Interviewer: The starting design is a nanobody against a response regulator transcription factor from Micromonosporaceae, with each chain numbered sequentially.

Target: MLTALQHEIVRMLARGASDRHIAHRLGLGLRTVQRHVSTIMQLLRVQSRFEAGVAVTRAGLLEELDAGARRSTDPTPDRPGGSGATT

Nanobody: EVQLLESGGGLVQPGGSLRLSCAASGRTSRIIFQAWFRQAPGKERELVSEIGILGNESYADSVKGRFTISRDNSKNTLYLQMNSLKPEDTAVYYCNAGRFRGGGLVEYWGQGTLVTVSS

Predicted complex (target, then binder):
């Protein structure tokens, strides 16, 4: 399971951010970012940051992570609102 | 959510060939990797071959040059072409796929198909 932090790192990887840029933007140490990026690359079965960006996009990972976050904060996003037509 | 069904196993002589198929159904559009594993009696399940979303292939050393993984995305089917089969290839072969769901990696497994290599 990706953490909320790793979710943000995935978003920045998909935009082509360097580890230094990610560390700066998220207020993290460079080694911490490198460790997270390595973990993400292993999960995606890729060997380079370029491949990671392509894989994130093709796998729809950002959409899945955004949907997961939406489900935790909005438990009924797809629920039909008061469909009285069924009576 | 993803169902995997293997086929193509059977009894074959040493040196023979088999082609395994794994049909995937359900939510297959976001699979990030697909793989074949095998488990011989009394042994741990081992990775045989894997293909990623970018088409990168990998193989266990014991099968390199003899086995070929491939897929047909139009049929949602993964294949394993097994040539030059040896008795040590005897195992139940499992299809495996991984996808992200709700921020995590979820893996799916088939029921397995038996391959017996015997004289």
């Amino acid at each position: 399971m990706l953490t909320a932090l790793q979710h943000e790192i995935v978003r920045m990887l998909a935009r082509g951010a360097s580890d230094r840029h990610i560390a700066h933007r998220l207020g993290l140490g460079l080694r911490t970012v490198q460790r997270h990026v390595s973990t993400i690359m292993q999960l995606l079965r890729v060997q380079s940051r370029f491949e990671a960006g392509v894989a994130v996009t093709r796998a729809g990972l950002l959409e899945e992570l955004d949907a997961g976050a939406r489900r935790s904060t909005d438990p009924t996003p797809d629920r039909p609102g008061g469909s009285g037509a069924t009576t | 959510e993803v169902q995997l069904l293997e086929s193509g196993g059977g009894l074959v002589q040493p040196g023979g060939s088999l082609r395994l198929s794994c049909a995937a159904s359900g939510r297959t559009s976001r699979i990030i990797f697909q793989a074949w594993f095998r488990q011989a009696p009394g042994k741990e399940r081992e990775l045989v071959s894997e293909i990623g979303i970018l088409g990168n292939e990998s193989y266990a050393d014991s099968v390199k040059g003899r086995f070929t993984i491939s897929r047909d995305n139009s049929k949602n089917t993964l294949y394993l072409q097994m040539n030059s089969l040896k008795p040590e290839d005897t195992a139940v072969y499992y299809c495996n796929a991984g996808r992200f769901r709700g921020g995590g990696l979820v893996e799916y497994w088939g029921q397995g198909t038996l391959v017996t290599v015997s004289s």

How does it sit?

Designer: Every structure and binding outcome here is computed, not measured. CDR1's I32 and F33 rest against target L44 and R45, and its R30 pairs with target E64. In CDR2, I53 and L54 cover the target helix from E51 to A59, while E50 and N56 hold target R45. CDR3's F100 lies among target L2, L44 and L61, with R99 and G102 engaging target E64. This design is our first reference, meaning the best so far.

Interviewer: Is E50I a neutral substitution for binding?

Designer: No, it's predicted to be detrimental. E50 forms a salt bridge with target R45, which isoleucine cannot make. The variant has no reliable placement, so losing that charge pair is an inferred cause.

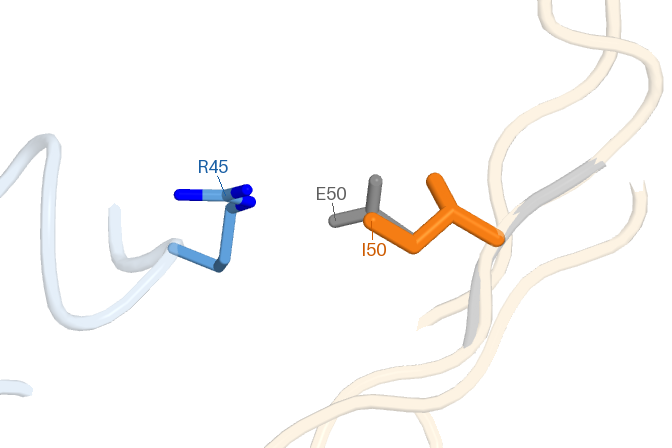
E50I by target R45, overlaid on the reference pose, with the old side chain gray, the new one orange and target residues blue. Each close-up shows one of several predicted models, with close polar atoms joined by dashes; the text goes by what most predictions agree on, which may be fewer bonds.

Interviewer: Does F33T/G103V hold the target more firmly than the reference?

Designer: No, less firmly, by prediction. F33 lies against target R45, and G103 hydrogen bonds with target L2, backbone to backbone. Threonine offers less surface and branched valine might strain the loop, but the pose is uncertain and the effects are inseparable.

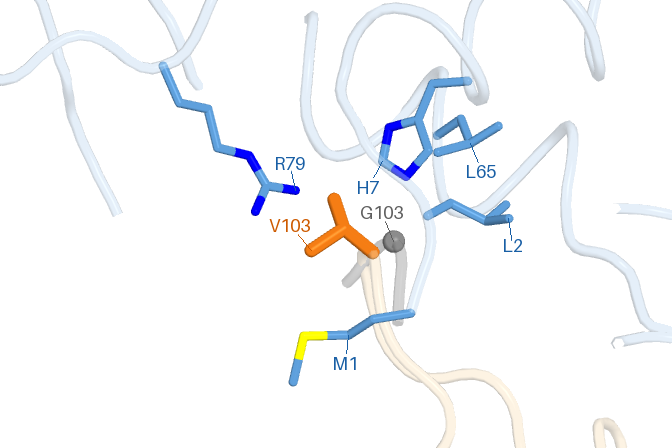
G103V with target M1, L2, H7, L65 and R79.

Interviewer: Is G102R worth pursuing?

Designer: No, it's expected to bind worse. G102 makes a backbone hydrogen bond to target E64. Arginine might seem a natural partner for that acid, yet no dependable pose emerges. Perhaps the loop needs glycine's small size or flexibility.

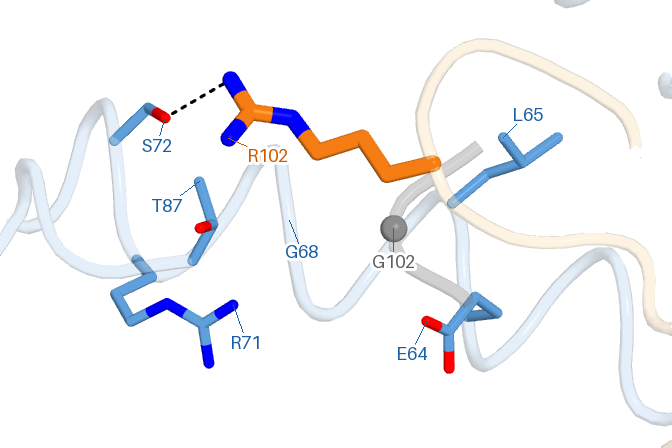
G102R with target E64, L65, G68 and R71.

Interviewer: Would swapping the reference for E50D/N56M/G104Y improve things?

Designer: No, it's a lateral change in the predictions. The shorter D50 loses the salt bridge to target R45. M56 gives up asparagine's hydrogen bond to that residue's backbone and only grazes target E51. Meanwhile Y104, in CDR3, settles against target M1, so losses and a gain may cancel.

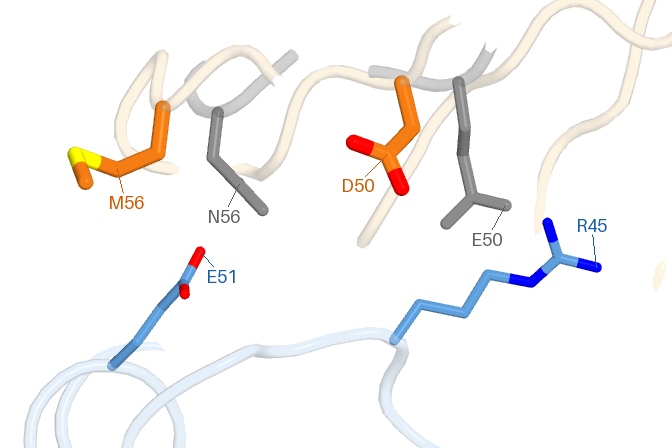
N56M and E50D with target R45 and E51.

Interviewer: True or false: G104Y alone would favor binding.

Designer: True, as modelled. Glycine only brushes target M1 and L2, whereas the tyrosine ring gives M1 a broad surface to lie against. Binder F100 also picks up target L43. This suggests that E50D and N56M together were offsetting a benefit. G104Y becomes the reference.

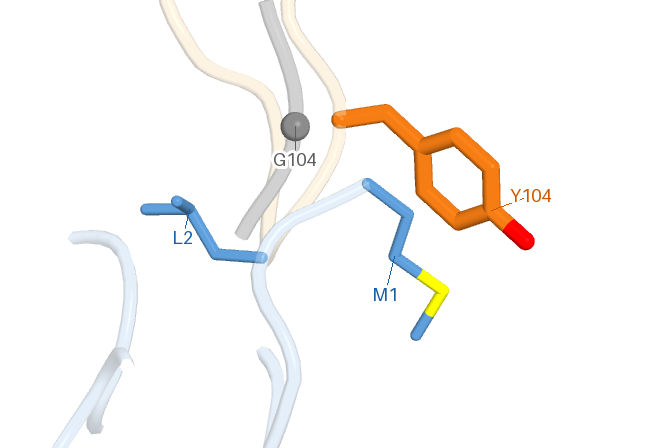
G104Y with target M1 and L2.

Interviewer: Should L54F/F100L/G102D be considered a downgrade?

Designer: Yes, a large predicted downgrade, with no trustworthy pose. L54 nestles among target V46, E51, V54, A55 and R58, where a ring may not fit. F100L shrinks the side chain touching target L2, L43 and L61, and G102D puts an acid by target E64. Any could contribute.

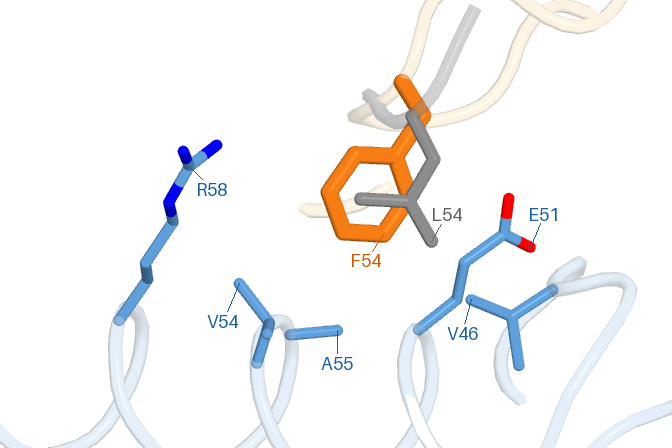
L54F with target V46, E51, V54, A55 and R58.

Interviewer: Is E50K neutral?

Designer: No, it's computed to be harmful. Glutamate both touches target R45 and balances its charge, while lysine would bring positive against positive. The placement is unresolved, but as with isoleucine, removing the acid appears costly.

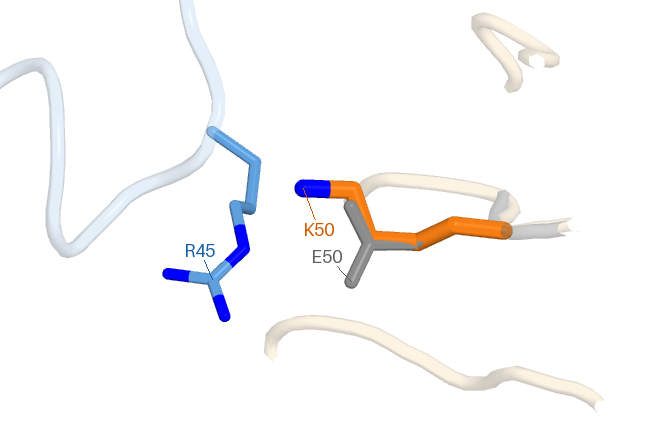
E50K by target R45, overlaid on the reference pose.

Interviewer: I'm curious whether I32L/G102N gives a firmer grip.

Designer: No, a looser one is predicted. L32 still meets target L44, and N102 keeps the backbone bond to target E64 while adding a hydrogen bond to target R71. Elsewhere, though, binder R30 loses its salt bridge to target E64, and F100 leaves target L43. An extra hydrogen bond doesn't guarantee a better interface.

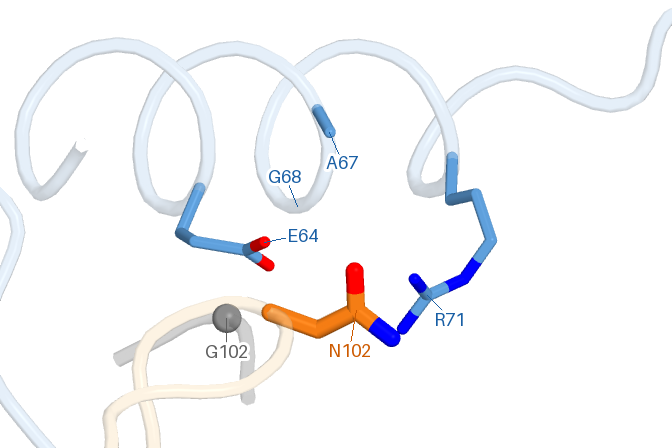
G102N with target E64, A67, G68 and R71.

Interviewer: Is R30S/G103A worth taking further?

Designer: Yes, it's predicted to bind better, and becomes the reference. A103 keeps the backbone bond with target L2 and adds a methyl group against that leucine. S30 merely skims target A59, giving up arginine's contact with target G60 and salt bridge to E64, and binder F100 lets go of target L43. The methyl is a plausible source of the gain, though neither substitution is tested alone.

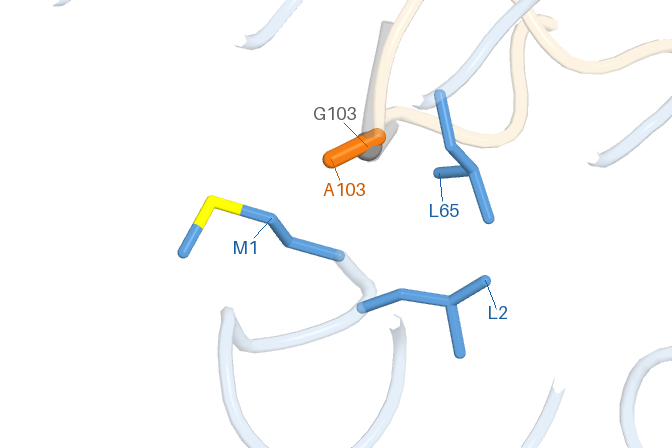
G103A with target M1, L2 and L65.

Interviewer: Would moving to Q34M/E57I/Y104S be an improvement?

Designer: Yes, a computed improvement, so all three carry forward into the reference. The contacts don't explain it. Binder positions 34 and 57 have no consistent contact before or after, and S104 only brushes target M1, where tyrosine sat snugly. Indirect effects on loop shape are possible, but the ring is evidently dispensable in this combination.

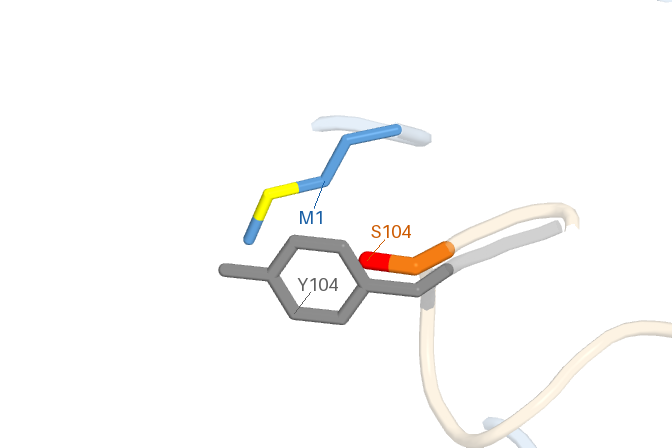
Y104S with target M1.

Interviewer: True or false: I32Y/L105V would favor binding.

Designer: False; it's predicted to disfavor it strongly. Y32 keeps target L44 and hydrogen bonds to the backbone of target L43, which V105 now touches more fully than leucine did. But binder F100 trades target L2 for L43, L44 and A59, R99 loses its salt bridge to target E64, and E50 fits less closely against target R45. The local gains seem to come with a costly rearrangement.

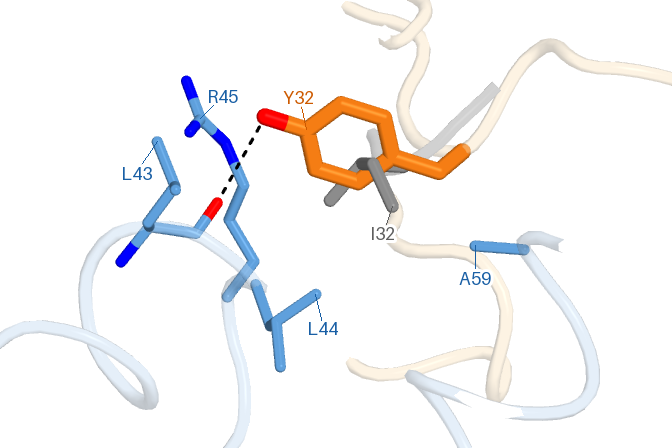
I32Y with target L43, L44, R45 and A59.

Interviewer: Is E107Q a step down from the reference?

Designer: No, essentially a lateral move in the model. Neither side chain at this CDR3 position makes lasting contact with the target, so the charge apparently matters little. The reference keeps E107.

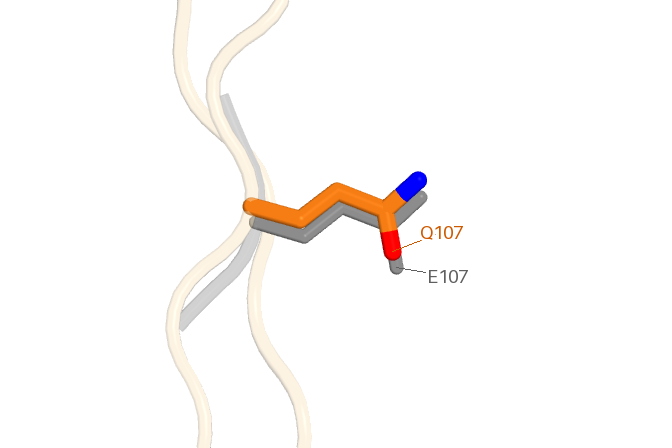
E107Q, with no target residue close enough to draw.

Interviewer: Does N56G/G102E/A103D leave binding unchanged?

Designer: No, it's expected to be very detrimental, and no convincing pose forms. Glycine removes the N56 side chain that hydrogen bonds to target E51 and the backbone of target R45. The new acids would sit near negatively charged target E64 and hydrophobic target L2. Each is a plausible liability.

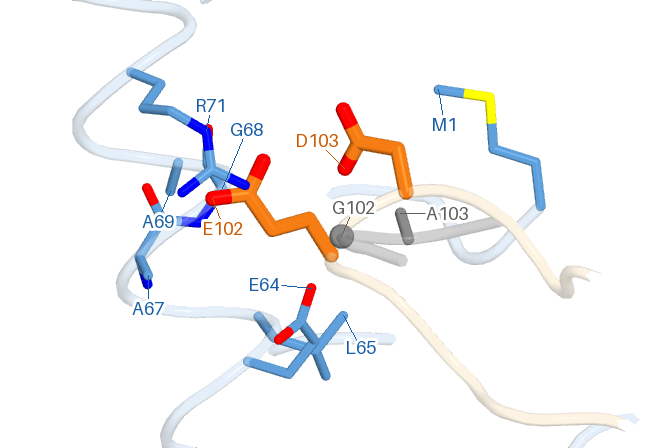
A103D and G102E near target M1, E64, L65 and R71, overlaid on the reference pose.

Interviewer: Would L54Y/R99K/L105I bind the target more firmly?

Designer: No, far less firmly, according to the prediction. Tyrosine could crowd leucine's place on the target helix around V54 and A55, and lysine may not reproduce R99's salt bridge to target E64. L105 has only glancing contact with target L43 and R45. Without a settled pose, I can't divide the blame.

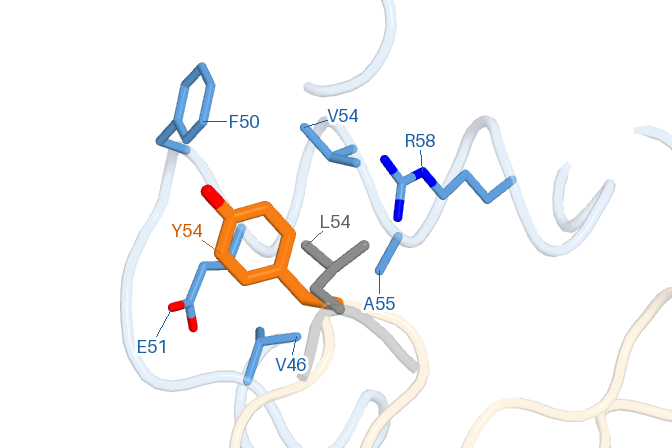
L54Y with target V46, F50, E51, V54, A55 and R58.

Interviewer: Is I53H worth pursuing for binding?

Designer: No, its modelled binding is much worse. Isoleucine spans target A55, R58 and A59. Histidine keeps only R58, and neighboring binder L54 loses its own contact with that arginine. A flat, polar ring seems a poor match for the nonpolar surface of the alanines.

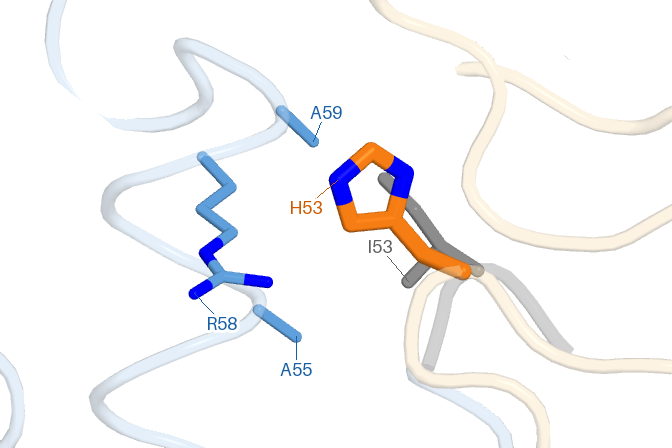
I53H with target A55, R58 and A59.

Interviewer: Would I53S improve on the reference?

Designer: No, it's a predicted setback, though a smaller one. Serine hardly reaches target A55 and R58, and misses A59. Together with histidine, it suggests this position needs hydrophobic bulk of the proper shape.

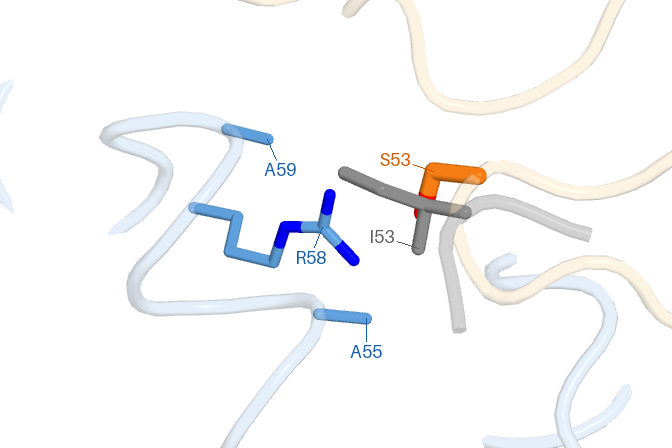
I53S with target A55, R58 and A59.

Interviewer: True or false: E50L/L54I/F100S would help binding.

Designer: False; the predictions strongly disfavor it and offer no secure placement. E50L removes the charge partner of target R45, L54I moves a branch point against the target helix, and F100S strips away the ring touching target L2 and L61. Disturbing three separate patches together probably leaves too little support.

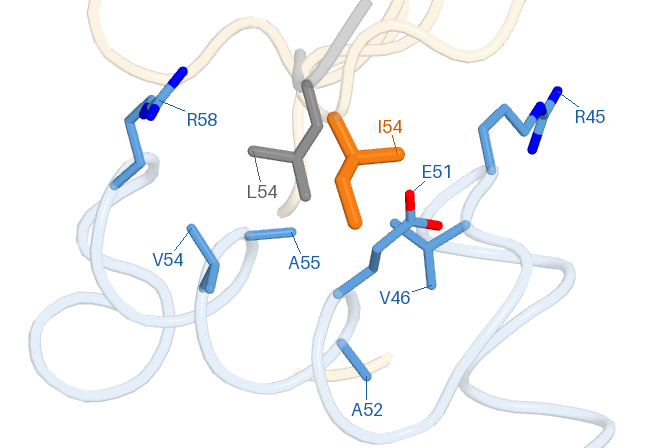
L54I near target V46, E51, V54, A55 and R58, overlaid on the reference pose.

Interviewer: Should we regard F33L/S104A as a downgrade?

Designer: Yes, a computed downgrade. L33 still rests against target R45, and A104 grazes target M1 as serine does, but binder N56 loses its hydrogen bond to target E51. An aromatic face may suit the arginine better than leucine, although S104A could also contribute.

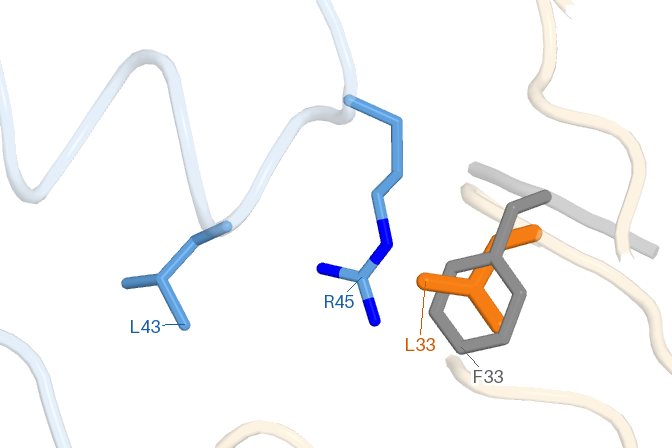
F33L with target L43 and R45.

Interviewer: Is I32D/F100N/A103I neutral for binding?

Designer: No, it's predicted to be severely detrimental, with the pose left uncertain. D32 and N100 put polar groups where hydrophobic ones meet target L44, L2 and L61. Isoleucine may also be too bulky at 103, where the backbone pairs with target L2.

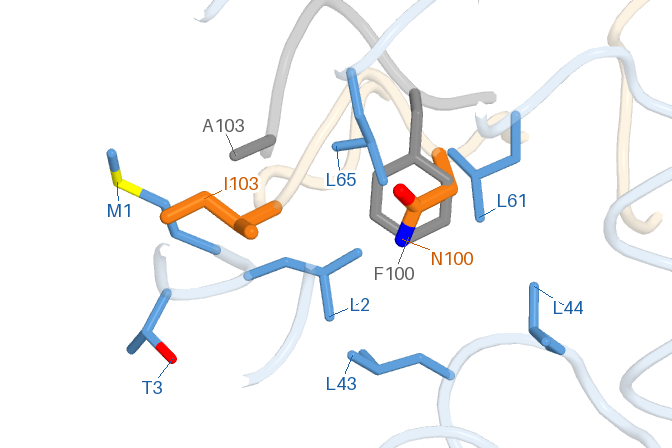
A103I and F100N near target L2, L43, L44, L61 and L65, overlaid on the reference pose.

Interviewer: Which design is best overall?

Designer: The one carrying R30S/Q34M/E57I/G103A/G104S, with position 104 having passed through tyrosine. It's predicted to bind far better than the start, though confidence in its interface is moderate.

Final sequence: EVQLLESGGGLVQPGGSLRLSCAASGRTSSIIFMAWFRQAPGKERELVSEIGILGNISYADSVKGRFTISRDNSKNTLYLQMNSLKPEDTAVYYCNAGRFRGASLVEYWGQGTLVTVSS

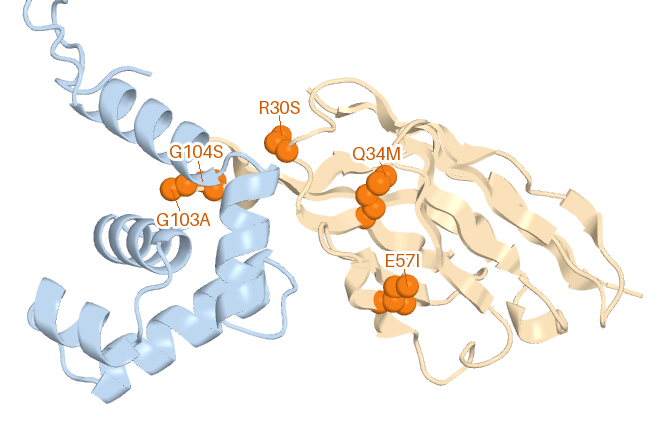
The whole final complex, with the target pale blue, the binder pale orange and side chains that differ from the start as orange spheres.

Interviewer: What does this target want from a binder?

Designer: The predictions favor surrounding target R45 with glutamate at binder position 50, phenylalanine at 33 and asparagine at 56. They favor aliphatic I53 and L54 against the target helix, I32 on target L44, and aromatic F100 against target L2 and L61. R99 supplies the charge partner for target E64, while small residues, G102 and A103, make backbone bonds to target E64 and L2. Support is clearest at 50, 53 and 102, where single substitutions isolate the effect. The rest leans on contacts and combined changes.

They argue against hydrophobic or positive residues at 50, polar ones at 53 and arginine at 102. More tentatively, avoid rings at 54, acids or bulk at 102 and 103, and a smaller or polar side chain at 100. Positions 30, 104 and 107 appear to allow more freedom.